# Side-chain substitutions in a minibinder against a MerR family regulator

The target was a MerR family transcriptional regulator from Actinomycetes.

Target sequence: MRVGELSARTGVSVRSLRYYEEKGLLSPQRTSAGHRVYATADETRVVKIQNLLRAGFCSSVIQELLPALSEPNRNKQTLASSLAAARTRLESEKQSIEAELVALEQLGISLGLAPDMHVRSEDRSHDPTEIPPAVTFDHRDRRLR

Starting minibinder sequence: SRRRRPRVVLPMDREAIERLLSAVAPDDMSDEELRELKRRFEALASRVARKAARGASAEELREFARRELDRILFEAGLADAGDLEIVIQ

Modelled complex:
Amino acid sequence: MRVGELSARTGVSVRSLRYYEEKGLLSPQRTSAGHRVYATADETRVVKIQNLLRAGFCSSVIQELLPALSEPNRNKQTLASSLAAARTRLESEKQSIEAELVALEQLGISLGLAPDMHVRSEDRSHDPTEIPPAVTFDHRDRRLR
Amino acid sequence: SRRRRPRVVLPMDREAIERLLSAVAPDDMSDEELRELKRRFEALASRVARKAARGASAEELREFARRELDRILFEAGLADAGDLEIVIQ
């Protein structure tokens, strides 16, 4: 398939696909006329790159991991170390978010506010006969932020 | 000529985001792509500001920003974050 079809199938831009080739992550074949031809294996590699990006890996780690994923039995140490480091980083970020939620809950308690998340979920703020208030999509609770 | 890495000043204000966009966005980037890239930099600026407010050290902020910028730029096919100089102000 040509680059435009690979882009359409993966949702990855042509710019990004060419950048991945520049970084050695894709190695398309060439026709006798010099056009790039991508195989099913190239599509699979693009999907793997996308999955690694979604897992929060940076480009240098992706460049290291992607070749290793082709031969996992020969690269067990490298793969295990990289996955463990990523897991540790993600668990740390999760703990930070959970600590924020706890702090927010404690602030609400200290201010004497119940968990009141139901302030005007229906947006009946105004008919043409009333003063139009500042109508918001995301009606904030009356709790302090 | 001297090699000059684009500088990213933390915390990222509006001017820092515009400078970064000018430095990394190619002339042929569509308006839609450019708006998406700007939105991602704005979201990153907010996340950096939150970490700073929670007492993150300068080193923690720099490492976080480098990692997130690397992902944004790599996914967009633009640059390596190692080509950026991240500066705490």

Every structure and binding outcome described here was computed rather than measured.

## 1. A79M

Binder Ala79, in a loop, only grazed target Tyr19. With methionine there, the design was predicted to bind better and became the parent. Met79 also made only slight contact with Tyr19, so the contacts did not explain the gain.

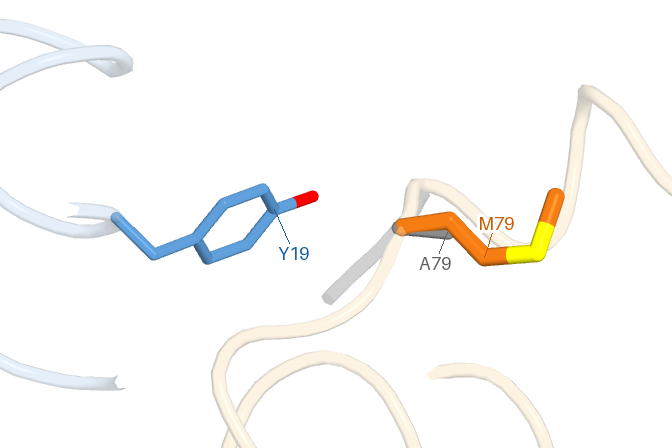
A79M beside target Tyr19, with the old side chain in gray, the new one in orange and target residues in blue. The close-ups each come from a single predicted structure, whose polar contacts are dashed; only those that persist from model to model count as bonds in the text.

## 2. D70F

Asp70, in the binder's third helix, lay against target Cys58 and Ser59 and hydrogen-bonded to the serine's backbone and side chain. The phenylalanine variant was expected to be a far weaker binder. It could not be placed reliably, probably because a bulky ring cannot supply those hydrogen bonds.

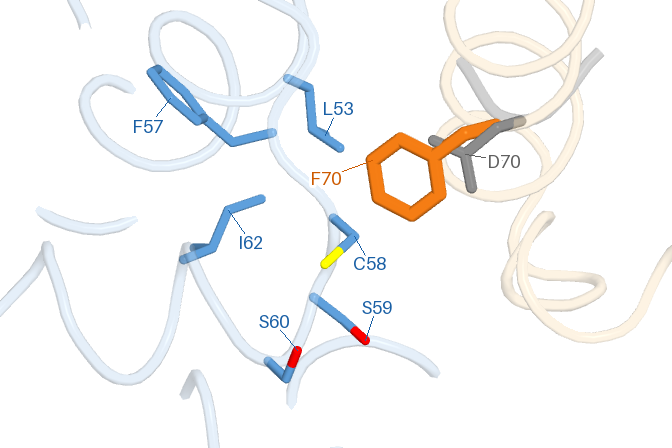
D70F with target Leu53, Phe57, Cys58, Ser59, Ser60 and Ile62.

## 3. R71Y

The neighbouring binder residue, Arg71, hydrogen-bonded to the backbone of target Leu53 and rested against Gly56. Tyrosine was predicted to bind worse. It touched Leu53 but lost the hydrogen bond, suggesting that arginine's long reach to the backbone mattered.

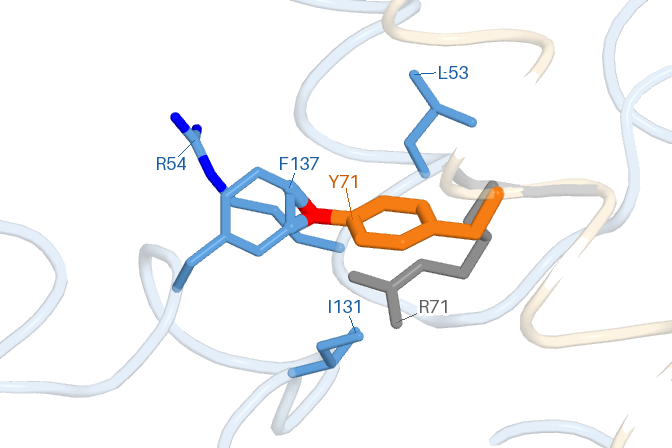
R71Y with target Leu53, Arg54, Ile131 and Phe137, the old binder laid onto the new pose.

## 4. R54I+F74V

Binder Arg54, in the second helix, leaned on target Glu100. Binder Phe74, in the third, nestled among target Tyr19, Tyr20, Leu25, Leu53 and Ser59. The double variant was predicted to bind far worse, and its placement was uncertain. Valine may have underfilled this largely hydrophobic pocket, although the two effects could not be separated.

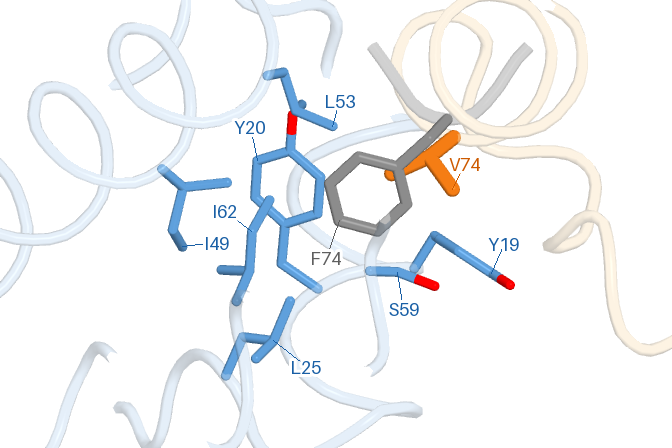
F74V among target Tyr19, Tyr20, Leu25, Ile49, Leu53, Ser59 and Ile62.

## 5. R71E

Glutamate replaced binder Arg71, which met the target at Gly56 and the Leu53 backbone. A much weaker binder was expected, and no dependable complex emerged. A carboxylate cannot donate a hydrogen bond to a backbone carbonyl, and the reversed charge may have added to the penalty.

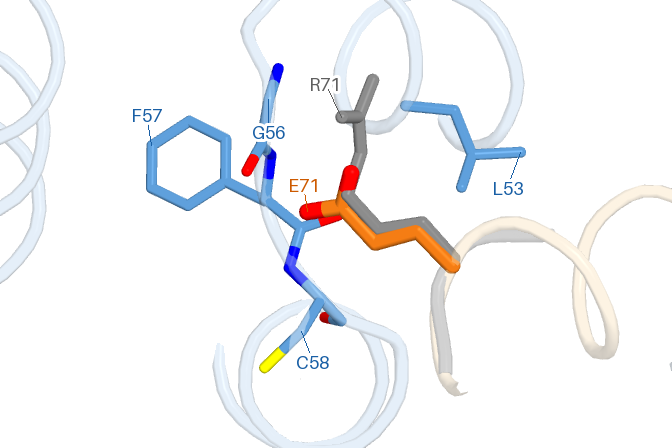
R71E with target Leu53, Gly56, Phe57 and Cys58, the variant laid onto the earlier design's pose.

## 6. E75R

Binder Glu75, late in the third helix, touched target Leu53 and hydrogen-bonded through its backbone to Ser16. The arginine variant was predicted to bind better and became the parent. Both contacts persisted, and binder Phe74 now reached target Ile62. Removing a negative charge near target Arg54 may have helped.

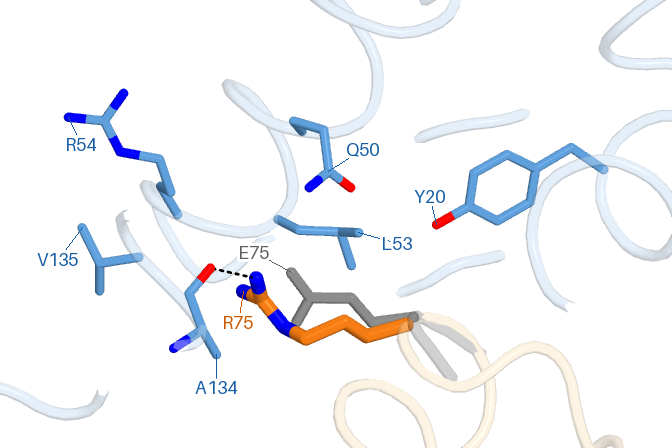
E75R with target Tyr20, Gln50, Leu53, Arg54, Ala134 and Val135, the old binder laid onto the new pose.

## 7. R75D

The binder's new Arg75, in contact with target Ser16 and Leu53, was changed to aspartate. This design was predicted to bind far worse. Asp75 kept both contacts, but binder Phe74 lost target Ile62 and binder Ala76 lost its backbone bond to Ser16. A short, acidic side chain apparently unsettled this end of the helix.

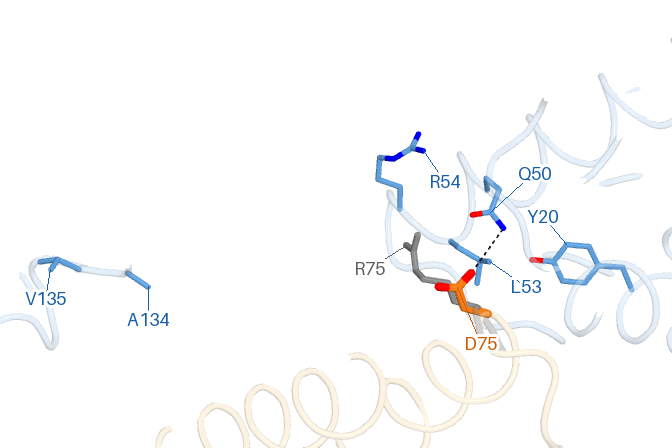
R75D with target Tyr20, Gln50, Leu53, Arg54, Ala134 and Val135.

## 8. R67Y+R75W

Binder Arg67, in the third helix, formed a salt bridge with target Glu93 but pressed against the like-charged Arg89. Binder Arg75 met target Ser16 and Leu53. Together, the substitutions gave what was expected to be a stronger binder, which became the parent.

Tyr67 lay against target Phe57, Cys58 and Arg89, and hydrogen-bonded to Arg89 and the backbones of Gly56 and Cys58. Trp75 kept only the backbone bond to Ser16. Binder Arg54 moved from target Glu100 to Ser96, and binder Arg50 gained contact with target Ile97. Exchanging charge repulsion for a hydrogen-bonding ring was a plausible benefit, but neither substitution was tested alone.

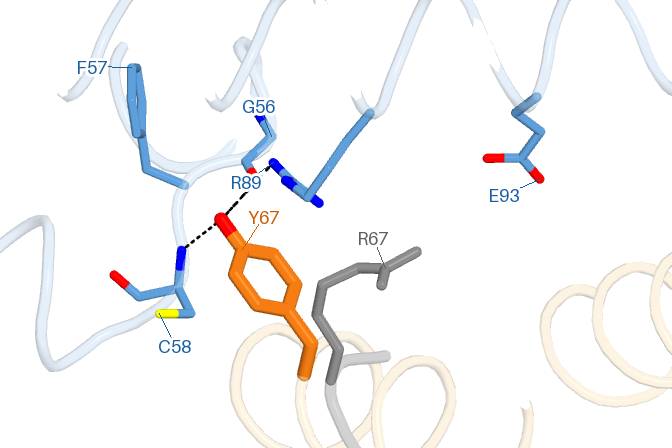
R67Y with target Gly56, Phe57, Cys58, Arg89 and Glu93.

## 9. W75L

Binder Trp75, whose only steady contact was its backbone bond to target Ser16, was replaced by leucine. The result was predicted to bind worse than the parent. Leu75 retained that bond and touched target Leu53, yet binder Phe74 lost Ile62. A larger residue here may have helped to seat Phe74.

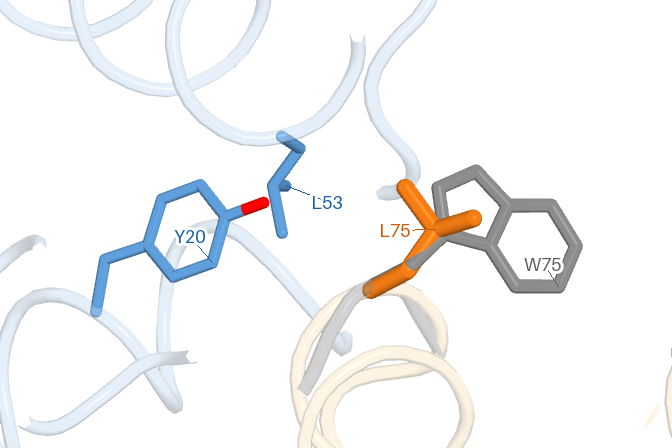
W75L with target Tyr20 and Leu53.

## 10. L78Q

Leu78, in the binder loop after the third helix, brushed target Arg15 and Tyr19. Glutamine was expected to make a weaker binder. Gln78 still skimmed Tyr19, and binder Ala76 gained a backbone bond to Arg15. However, binder Gly77 lost its bond to target Ser16, while Asp70 and Phe74 lost packing against target Ser59 and Ile62, respectively. Leucine may therefore have supported the local structure.

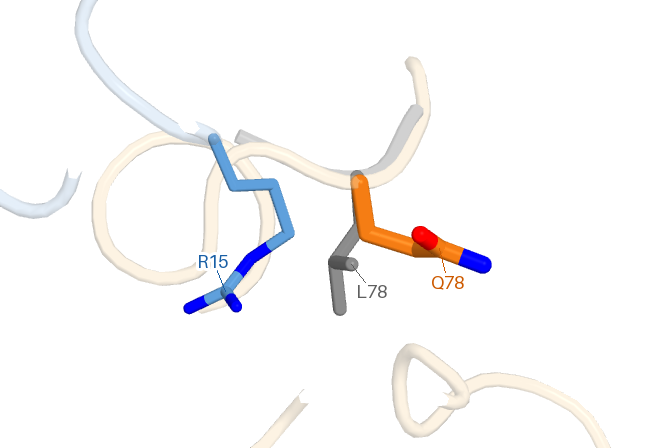
L78Q beside target Arg15.

## 11. D28E

Binder Asp28, in an earlier loop, formed a salt bridge with target Arg15. Lengthening it to glutamate was predicted to leave binding about the same, and the parent was retained. Glu28 made no lasting contact, while binder Ala76 gained a backbone bond to Arg15. The salt bridge seemed dispensable, or its loss was offset.

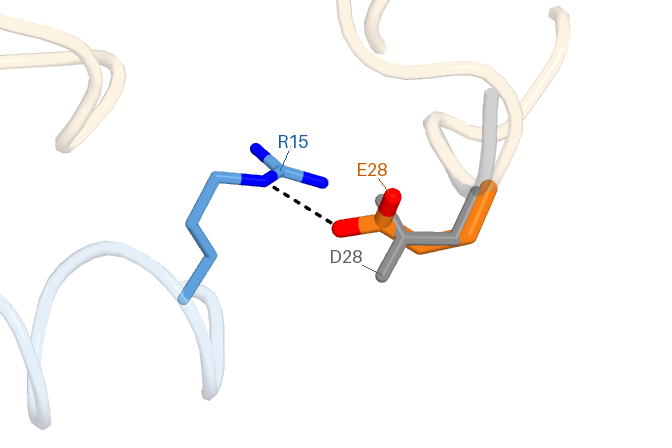
D28E beside target Arg15, the old binder laid onto the new pose.

## 12. M79L

In the current parent, binder Met79 hydrogen-bonded through its backbone to target Tyr19. The leucine variant was predicted to bind worse. Leu79 lost that bond and only grazed the tyrosine, and binder Arg50 lost target Ile97. Methionine's long, unbranched side chain may have suited the loop better than either alanine or leucine.

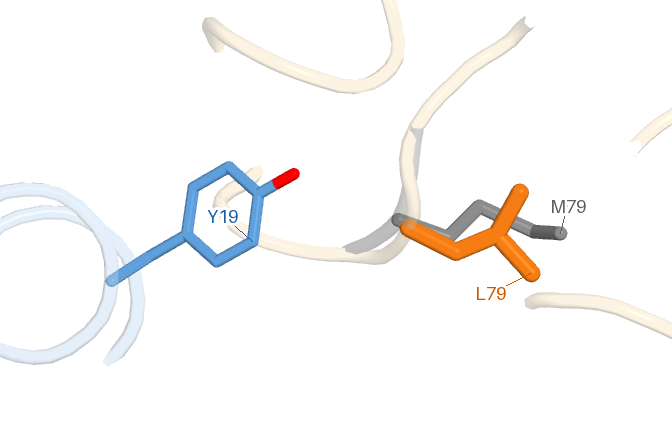
M79L beside target Tyr19.

## 13. R54E

Glutamate was tried in place of binder Arg54, which now rested on target Ser96. The variant was expected to bind about as well as the parent, which was kept. Glu54 hydrogen-bonded to Ser96, and this neutral polar partner apparently accepted either charge.

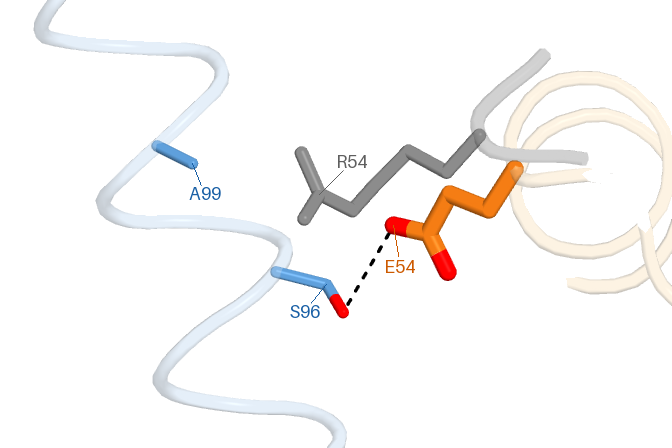
R54E with target Ser96 and Ala99.

## 14. D80I

The binder's loop residue Asp80 formed a salt bridge with target Lys23 and hydrogen-bonded to Tyr19 through both backbone and side chain. With isoleucine, the design was predicted to bind far worse. Ile80 held no stable contact, and binder Met79 traded its backbone bond for packing against target Tyr19 and Glu22. The loop had probably lost a polar anchor that a hydrophobic residue could not replace.

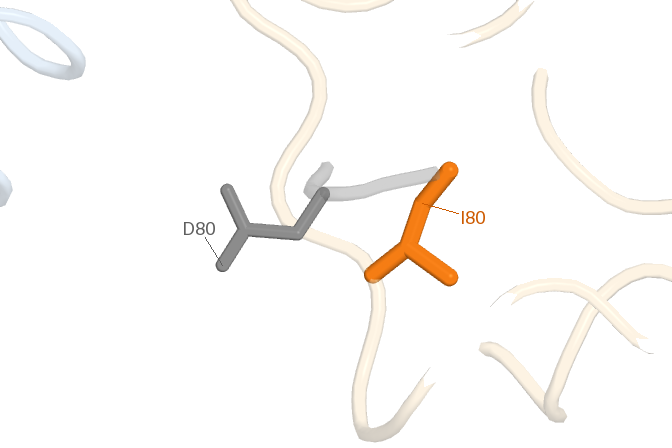
D80I, the old binder laid onto the new pose, with no target residue close enough to be drawn.

## 15. F74R

Binder Phe74, by now surrounded by target Tyr19, Tyr20, Leu25, Ile49, Leu53, Ser59 and Ile62, was changed to arginine. A far weaker binder was expected, and no trustworthy binding arrangement was found. Burying a charge among these mostly nonpolar side chains was probably costly.

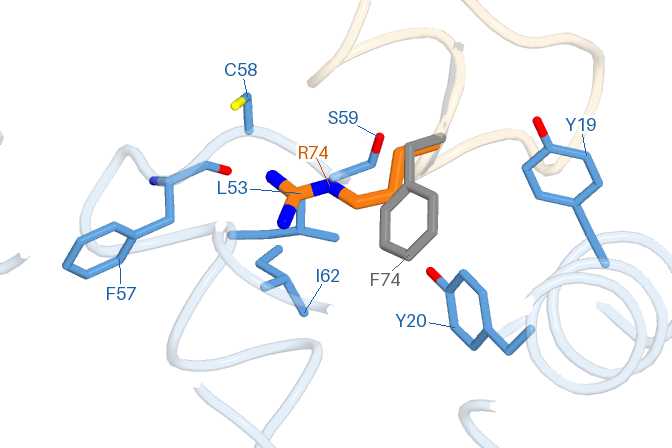
F74R with target Tyr19, Tyr20, Leu53, Phe57, Cys58, Ser59 and Ile62, the variant laid onto the earlier design's pose.

## 16. D70E+A76L

Binder Asp70 touched target Cys58 and hydrogen-bonded to Ser59, while binder Ala76, at the end of the same helix, bonded through its backbone to Ser16. The pair of substitutions was predicted to bind much worse. Glu70 kept Cys58 but bonded to target Ser60 instead of Ser59. Leu76 retained its backbone bond, and binder Phe74 lost Ile62. Either larger side chain could have disturbed the fit.

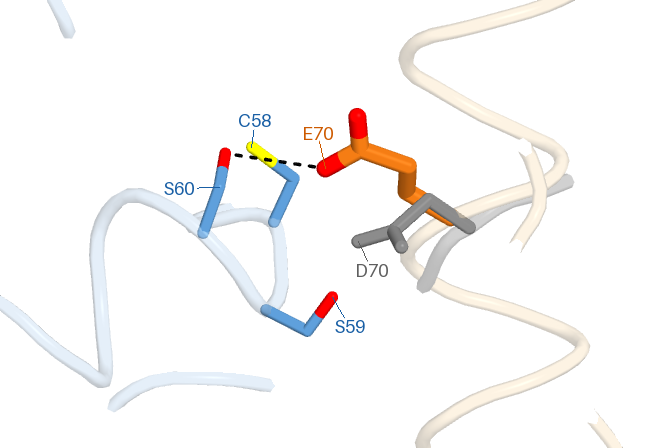
D70E with target Cys58, Ser59 and Ser60.

## 17. A76L

Leucine was next placed alone at binder Ala76, whose backbone bonded to target Ser16. This variant was expected to be a far weaker binder than the parent. The binder shifted, Leu76 lost the bond and only skimmed target Arg15 and Ser16, and binder Phe74 again lost Ile62. Leucine was probably too bulky for so close an approach. It could account for the preceding result, leaving the effect of D70E unresolved.

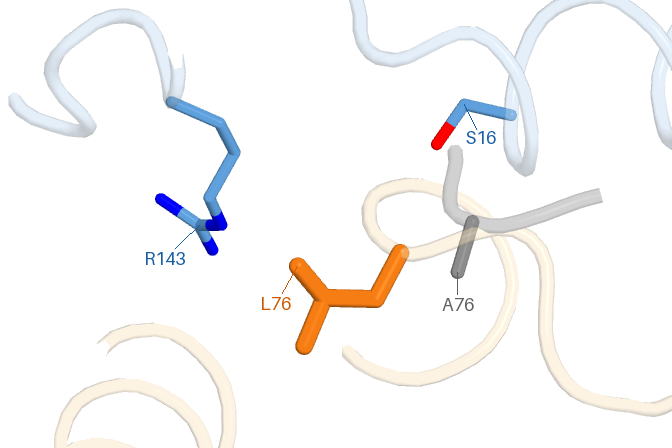
A76L with target Ser16 and Arg143.

## The final design

The best design came from trial 8 and differed from the start by R67Y+E75W+A79M. It was predicted to bind far better than the starting design, with a confidently modelled interface.

Final sequence: SRRRRPRVVLPMDREAIERLLSAVAPDDMSDEELRELKRRFEALASRVARKAARGASAEELREFARYELDRILFWAGLMDAGDLEIVIQ

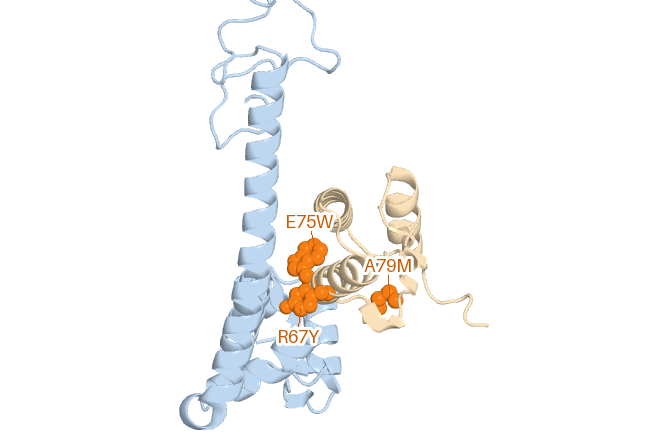
The final complex, with the target in pale blue, the binder in pale orange and the side chains that differ from the start as orange spheres.

## What the target wants from a binder

The predictions favored an interface carried by the binder's third helix and the following loop. Phe74 filled the hydrophobic pocket around target Tyr20, Leu53 and Ile62. Asp70 supplied hydrogen bonds to target Ser59, Arg71 reached the target's Leu53 backbone, and Asp80 engaged target Tyr19 and Lys23. Tyrosine at binder position 67 appeared to suit target Arg89 and the Gly56–Cys58 loop, although it was tested only alongside Trp75.

Near target Ser16 and Tyr19, the predictions favored a large, non-acidic residue at binder position 75, a small one at 76, leucine at 78 and methionine at 79. Binder positions 28 and 54 tolerated glutamate. The choices to avoid were a buried charge at 74, acids at 71 or 75, bulk at 76, and side chains that gave up the polar contacts at 70, 71 or 80.